# Mutating a nanobody against a PIN-family toxin

The starting design is a 116-residue nanobody that sits against a largely helical patch of its target, a putative PIN-family toxin from a toxin-antitoxin system of a Solirubrobacterales bacterium.

Target: MTLRALCDTNVLVSAFIAGGPPSRVIESSIEGRVELVLADPVLGELERVLNLKLGFEPERVRNITALLINISVAQIGAPTQPVEAITGDLDDDVVLACGVNAGVHVIVSGDRRHMLPVREHSGIRIISPQALLAELLGEQ

Starting nanobody: EVQLVESGGGLVQAGGSLGLSCSASGLTSSILMYGWYRQAPGKQREFVARISKSGSAKYADTVKGRFTISRDNAKNTVYLQMNSLKPEDTAVYYCSSIIKGFELYWGQGTLVTVSS

Modelled complex:
């Protein structure tokens, strides 16, 4: 059984900027060891951060977005229902709701303040990129 | 600059077979994944097949059992063997690649025409 994972914006940004464990999660998705699910709110924020905060040219932003869609197994839209207040952060609550709507097994985040302390919501585990990679190696 | 060049397109009768290849040059790093996409006139580009560095392959439902993707890592080349071709397989076929560092590249396409 292959895990379905939704990465938060910062994990995706880190994968393209810094490398390390976030980039290895993306490589694992390319190899089919984990199934990447994309959420439209996360993709929208990713595009804004890459272009407006990090200064990426629009063509490179489009290339990154196209790549993520290309390797993903599903893309989920923004929630149409009111979002539960779980994390203490509205944007993070939207990410949780997307994960629930998509039926993912894990949400991948490095956010020690709002996301990681939740640990689990609606059967979905919230774990770090490092923890996901360790779990994938354990299943070898 | 990374360049992808497709070859092997042409005219083929329905029920026939055709092999496509795509060679990558100008690489700055290794290729993590190759893909094949196609676009029929007036339609959106659609996924056909992809293959990871380790050889893990995925196919669109419309081509499963008829098409086979393979790669030769030493030659930086990806292949698409198309069997039991149908007129609806007529399209421009595009090669894609994702290199380490996560950049996506596209070829210019090769035309496949399947006559009835």
């Amino acid at each position: 059984m292959t895990l379905r994972a939704l990465c938060d914006t910062n994990v995706l940004v880190s994968a393209f900027i810094a490398g390390g464990p976030p980039s290895r999660v993306i490589e694992s998705s390319i190899e089919g060891r984990v199934e990447l699910v994309l959420a439209d709110p996360v993709l929208g924020e990713l595009e804004r951060v890459l272009n407006l905060k990090l200064g990426f040219e629009p063509e490179r932003v489009r290339n990154i977005t196209a790549l993520l869609i290309n390797i993903s197994v599903a893309q989920i839209g923004a929630p149409t229902q009111p979002v539960e207040a779980i994390t203490g952060d509205l944007d993070d609550d939207v990410v949780l709701a997307c994960g629930v709507n998509a039926g993912v097994h894990v949400i991948v985040s490095g956010d020690r303040r709002h996301m990681l302390p939740v640990r689990e919501h609606s059967g979905i585990r919230i774990i770090s990129p490092q923890a996901l990679l360790a779990e994938l190696l354990g299943e070898q | 600059e990374v360049q992808l060049v497709e070859s092997g397109g042409g005219l083929v009768q329905a029920g026939g077979s055709l092999g496509l290849s795509c060679s990558a040059s100008g690489l700055t790093s290794s290729i993590l994944m190759y893909g094949w996409y196609r676009q029929a006139p007036g339609k959106q580009r659609e996924f056909v097949a992809r293959i990871s560095k380790s050889g893990s392959a995925k196919y669109a439902d419309t081509v499963k059992g008829r098409f086979t993707i393979s790669r030769d890592n030493a030659k930086n080349t990806v292949y698409l063997q198309m069997n039991s071709l149908k007129p609806e397989d007529t399209a421009v076929y595009y090669c894609s690649s994702i290199i380490k560092g996560f950049e996506l590249y596209w070829g210019q396409g090769t035309l496949v025409t399947v006559s009835s």

All structures and binding effects here are computed predictions, not measurements. Numbering runs sequentially along each chain, without an antibody scheme.

From CDR3, Phe102 nestles among the target's Phe16, Ser23, Ile26, Glu27 and Ile30. Its neighbours Ile98 and Leu104 cover target Leu67, and the Leu104 backbone hydrogen-bonds to target Asn63. CDR1 rests Leu32 and Met33 on target Ile30. Binder Ser52 and Ser54 hydrogen-bond to target Glu31, and binder Tyr37 and Arg50 to target Asn70. Each candidate is built on the best design so far, the template.

## L32W + F102I

Incorporating L32W + F102I is predicted to reduce affinity sharply. Binder Trp32 leaves target Ile30 for Ser23 and Glu27, while binder Ile102 reaches only target Ala15 and Phe16. The nanobody shifts, losing the hydrogen bonds from its Tyr37 and Leu104.

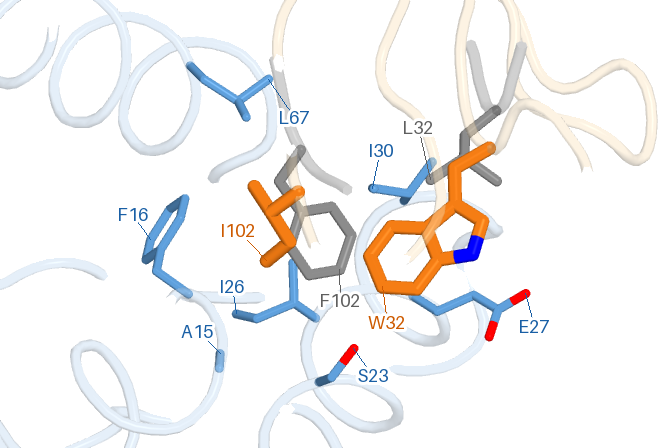
L32W + F102I, with old side chains gray, new ones orange and target residues, including Phe16, Ser23 and Ile30, blue. Here and below, any dashes link polar atoms that lie close in one sampled model; the description keeps to bonds found in a majority of the models.

## L32T + I98V

Carrying L32T + I98V, the binder is expected to attach much less firmly. No reliable pose emerges. Both mutations shrink side chains that cover target Ile30 or Leu67, so lost hydrophobic burial is a plausible cause.

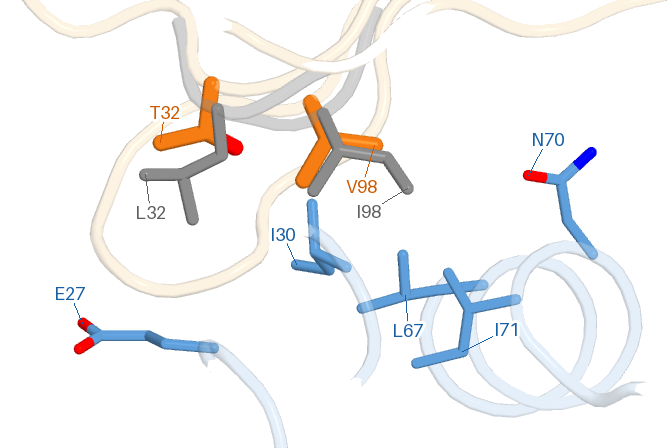
L32T + I98V beside target Ile30, Leu67 and Ile71.

## L32K + F102Y

With L32K + F102Y, predicted binding goes far down, and the nanobody cannot be placed with confidence. Both original residues touch target Ile30, whose nonpolar surroundings may accommodate a charge or an added hydroxyl poorly.

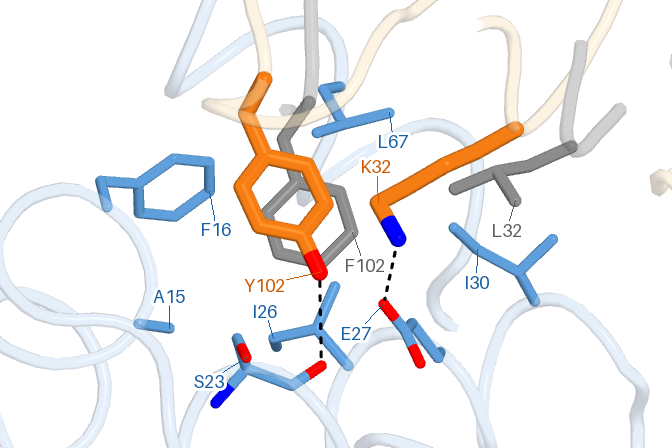
L32K + F102Y beside target Phe16, Ile26 and Ile30.

## M33L + K53L

With M33L + K53L, affinity is expected to increase, and this candidate becomes the template. Binder Leu33 keeps target Ile30 but gives up Ile71, while binder position 53 only grazes target Glu31 before and after. The contacts do not explain the gain.

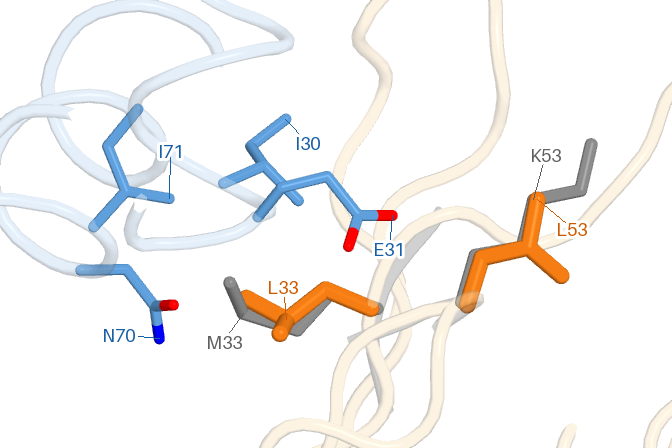
M33L + K53L beside target Ile30, Glu31 and Ile71.

## S52I + F102V

Incorporating S52I + F102V greatly reduces modelled affinity and leaves the pose uncertain. Isoleucine cannot replace the serine's hydrogen bond to target Glu31, and valine is probably too short to span the surface from target Phe16 to Ile30.

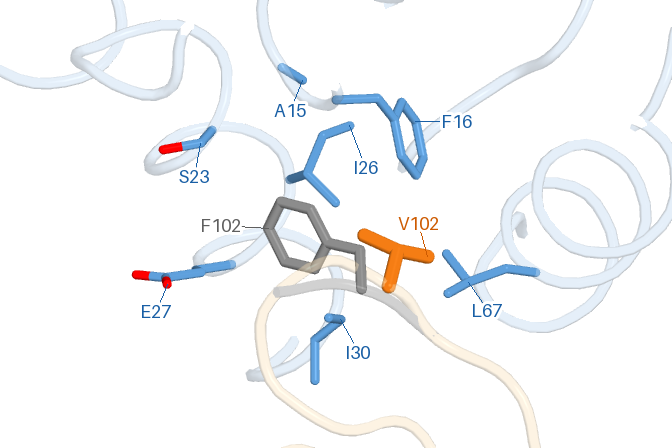
F102V laid onto the template's pose, beside target Phe16, Ile26 and Ile30.

## L33M + F102L

Carrying L33M + F102L, the binder is predicted to hold far less firmly. The restored methionine still touches target Ile30, but binder Leu102 loses that residue and picks up Ala15. Despite new hydrogen bonds from binder Arg50 and Gly101, those from Ser52 and Leu104 disappear. The aromatic ring may help seat the surrounding loops.

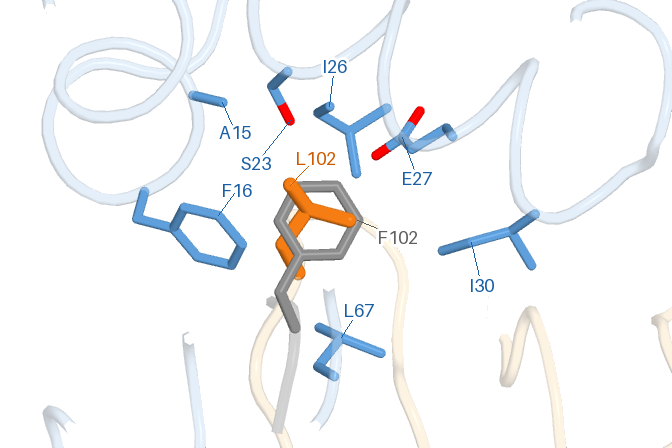
F102L beside target Ala15, Phe16 and Ile30.

## L32N + S96E

For L32N + S96E, computed binding drops steeply, with no dependable pose. Asparagine puts a polar amide where leucine covers target Ile30. Glutamate adds bulk and charge where the serine only brushes target Asn70. Either could be responsible.

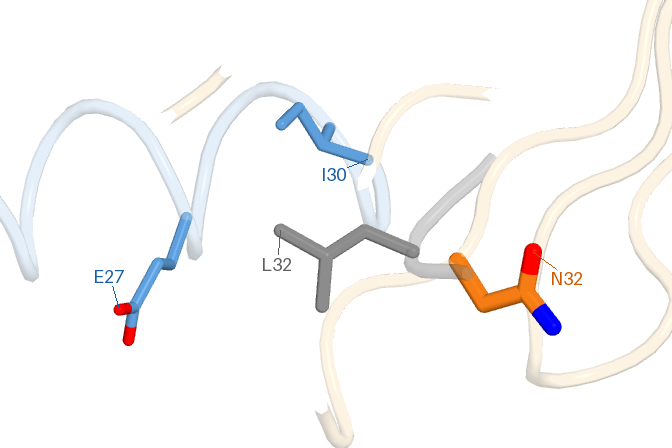
L32N beside target Glu27 and Ile30.

## L32V + L33Y

With L32V + L33Y, affinity is expected to decrease greatly. The placement is again unresolved. Both leucines normally rest on target Ile30, and shortening one while enlarging the other may spoil that fit.

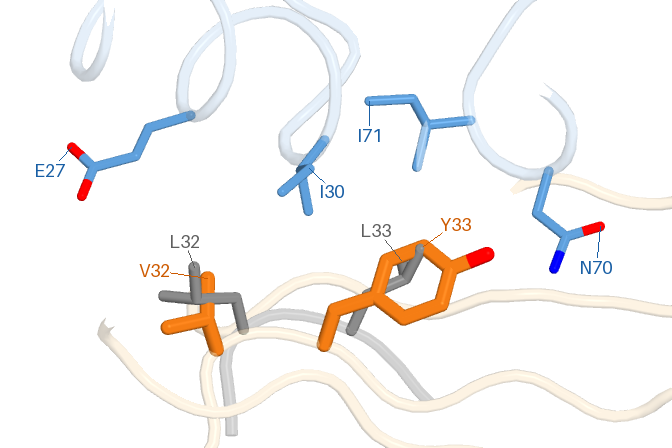
L32V + L33Y beside target Ile30, Asn70 and Ile71.

## S30E + S56R

Incorporating S30E + S56R is predicted to boost affinity, and both mutations enter the template. Binder position 30 makes no lasting contact either way. Binder Arg56, replacing a serine that skims target Glu31, comes near target Arg33, normally an unfavorable pairing. However, the backbone of binder Leu53 gains a hydrogen bond to target Glu31, so CDR2 may be better seated.

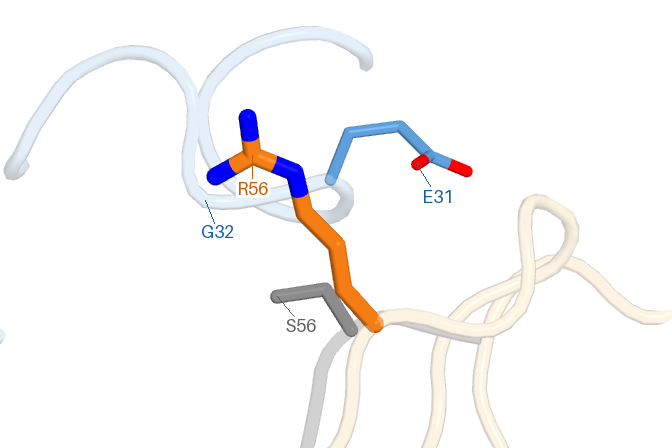
S56R beside target Glu31 and Gly32.

## L33I + L104A

Carrying L33I + L104A, the binder is expected to attach less firmly. Its Ile33 retains target Ile30, but its Ala104 lets go of target Asn63, Ala66 and Leu67. Binder Arg50 gains contacts, while Leu32, Tyr37 and Ser52 lose some. Uncovering that stretch of helix probably contributes.

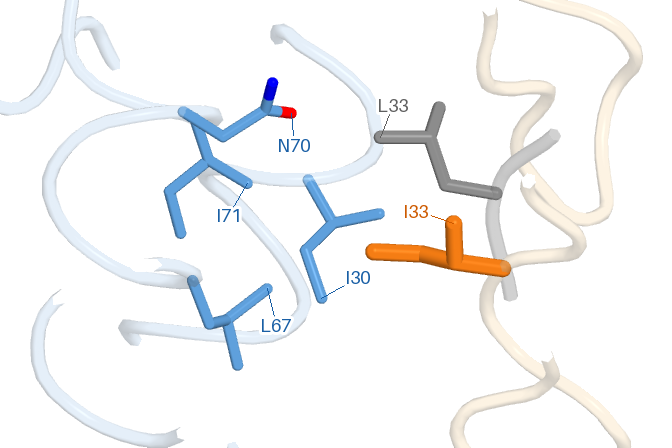
L33I beside target Ile30, Leu67 and Ile71.

## A57T + I99T

With A57T + I99T, predicted binding goes up, making this the template. Neither position holds a steady target contact before or after. An effect on loop conformation is possible, but the contacts offer no explanation.

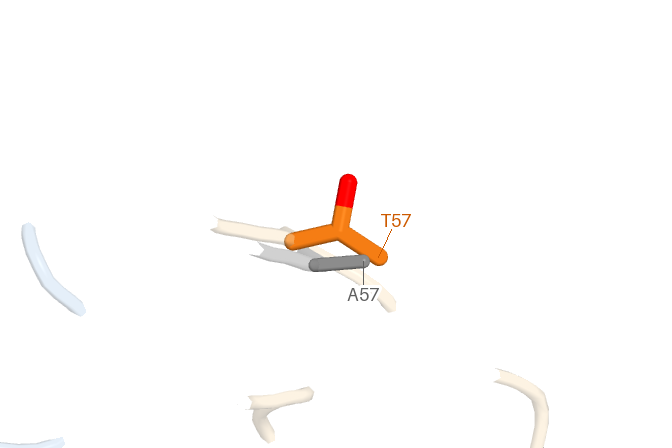
A57T, with no target residue close enough to be drawn.

## L32F + S54R

Given L32F + S54R, affinity is expected to decrease. Binder Phe32 spreads over target Glu27, Ile30 and Glu31, while the template's salt bridge from Lys100 to target Glu27 disappears. Binder Arg54 loses the serine's hydrogen bonds to target Glu31 and approaches the like charge of target Arg33. Extra packing apparently cannot repay these polar losses.

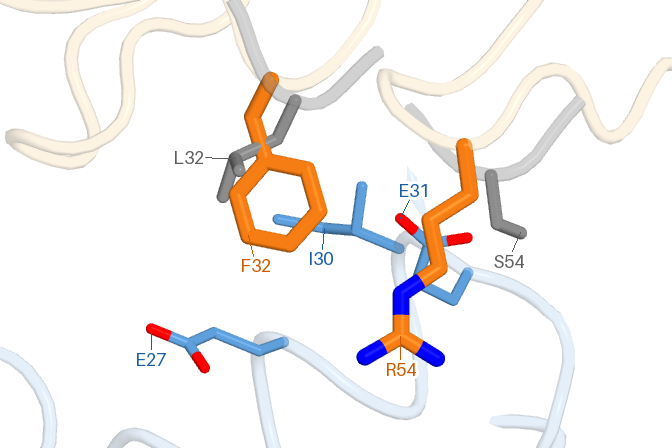
L32F + S54R beside target Glu27, Ile30 and Glu31.

## K58R + I98T

Incorporating K58R + I98T strongly reduces computed affinity. Binder Arg58 settles against target Val73, and binder Thr98 touches target Ile30 as well as Leu67. CDR2 gains hydrogen bonds, but CDR3 loses the template's backbone bonds from Phe102 to target Arg60 and from Leu104 to target Asn63. A smaller, polar residue may support this loop poorly.

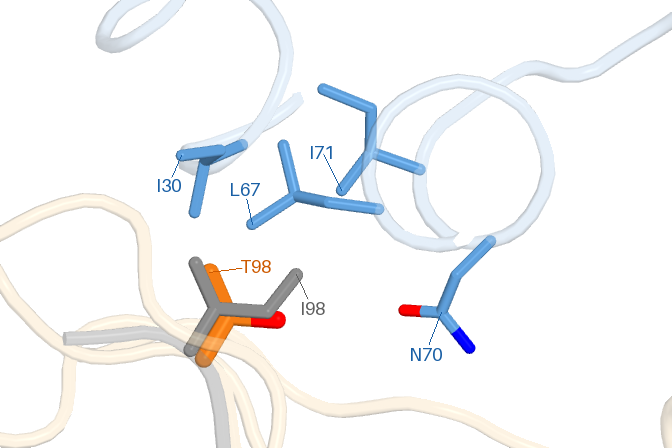
I98T beside target Ile30, Leu67 and Ile71.

## R56K + I98V

Carrying R56K + I98V, the binder is predicted to attach much less firmly. The template's Arg56 hydrogen-bonds to the backbone of target Glu31 and Gly32, whereas lysine keeps only Gly32. Binder Val98 still meets target Leu67, yet the CDR3 backbone bonds to target Arg60 and Asn63 vanish again. Even conservative mutations seem able to disturb this geometry.

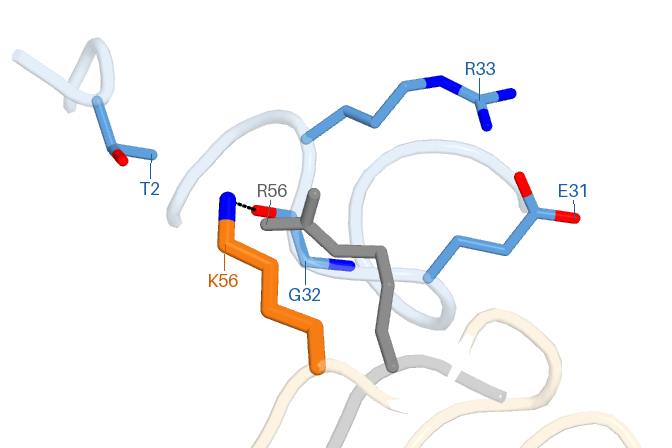
R56K beside target Glu31, Gly32 and Arg33.

## L53V + I98S

For L53V + I98S, modelled binding goes far down. Binder Val53 makes a backbone hydrogen bond to target Glu31, but binder Ser98 scarcely reaches target Leu67. The same CDR3 backbone bonds are lost, suggesting that Ile98 braces the loop, although it is never changed alone.

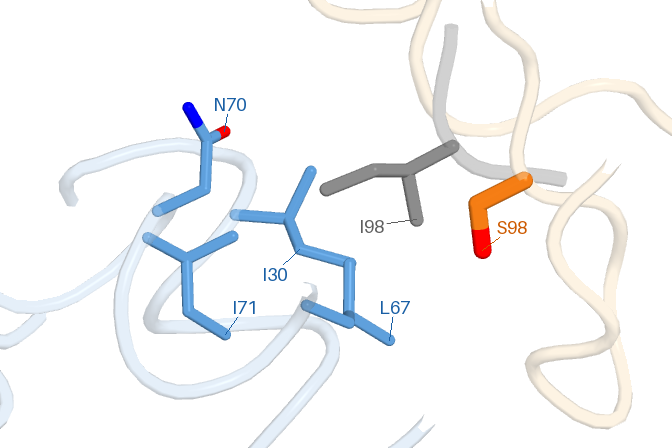
I98S beside target Ile30, Leu67 and Ile71.

## L33R + I98H

With L33R + I98H, affinity is expected to fall steeply. Both new side chains touch target Ile30 and Ile71 and hydrogen-bond to target Asn70. Meanwhile, binder Ser52 and Ser54 lose hydrogen bonds to target Glu31, as does binder Phe102 to target Arg60. Burying bulky polar groups against hydrophobic residues may cost more than the new contacts return.

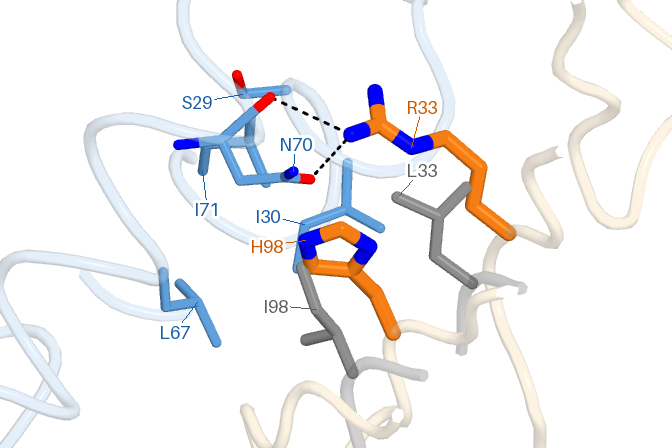
L33R + I98H beside target Ile30, Asn70 and Ile71.

## S52Y + E103D

Incorporating S52Y + E103D is predicted to reduce affinity. Binder Tyr52 lies across target Ile30, Glu31 and Gly32, but the side-chain hydrogen bonds from binder positions 52 and 54 to Glu31 are gone. Binder Asp103 loses the glutamate's glancing contacts, and the CDR3 backbone releases target Arg60 and Asn63. New polar contacts from binder Arg50 and Arg56 apparently do not compensate.

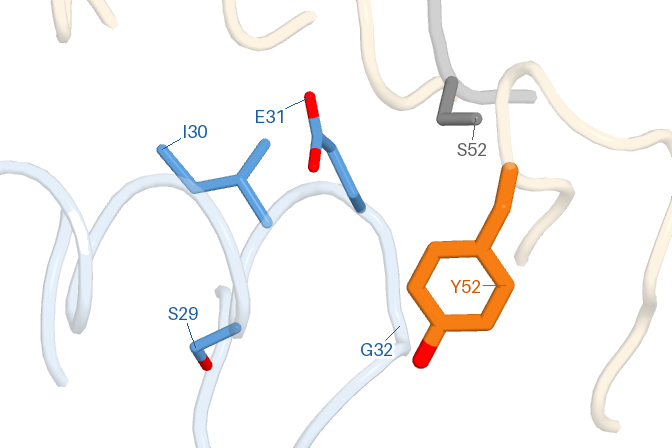
S52Y beside target Ile30, Glu31 and Gly32.

## K100E + F102L

Carrying K100E + F102L, the binder is expected to hold less firmly. Reversing the charge at its position 100 removes the salt bridge to target Glu27. Binder Leu102 keeps only target Phe16 and Ile26 and loses the backbone bond to Arg60. Both mutations plausibly contribute.

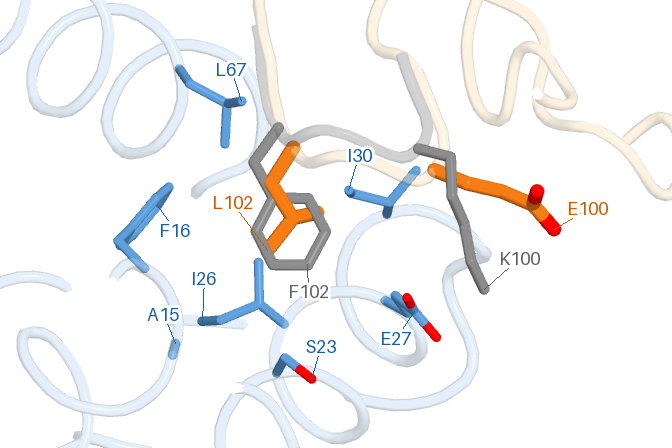
K100E + F102L beside target Phe16, Ile26 and Glu27.

## The final design and what the target wants

The best design carries S30E + M33L + K53L + S56R + A57T + I99T and is predicted to bind far better than the starting nanobody.

Final nanobody: EVQLVESGGGLVQAGGSLGLSCSASGLTSEILLYGWYRQAPGKQREFVARISLSGRTKYADTVKGRFTISRDNAKNTVYLQMNSLKPEDTAVYYCSSITKGFELYWGQGTLVTVSS

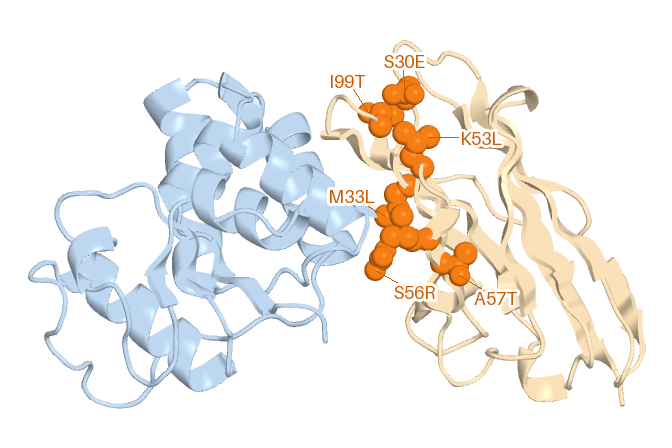
The final complex, with the target pale blue, the binder pale orange and side chains that differ from the start as orange spheres.

The predictions favor a hydrophobic core on the binder: phenylalanine at 102 spanning target Phe16 to Ile30, isoleucine at 98 and leucine at 104 over target Leu67, and leucines at 32 and 33 on target Ile30. Around it, they favor small hydrogen-bonding serines at 52 and 54 for target Glu31, arginine at 56 for the adjoining target backbone, lysine at 100 for target Glu27, and tyrosine at 37 for target Asn70. The CDR3 backbone is best kept within reach of target Arg60 and Asn63.

Because mutations come in pairs, these individual preferences remain inferences. The predictions argue against shrinking the core side chains, making them polar, crowding the serines or placing an acid opposite target Glu27. They favor changes at the periphery, with at most a conservative swap in the core, over new contacts gained at the expense of established hydrogen bonds.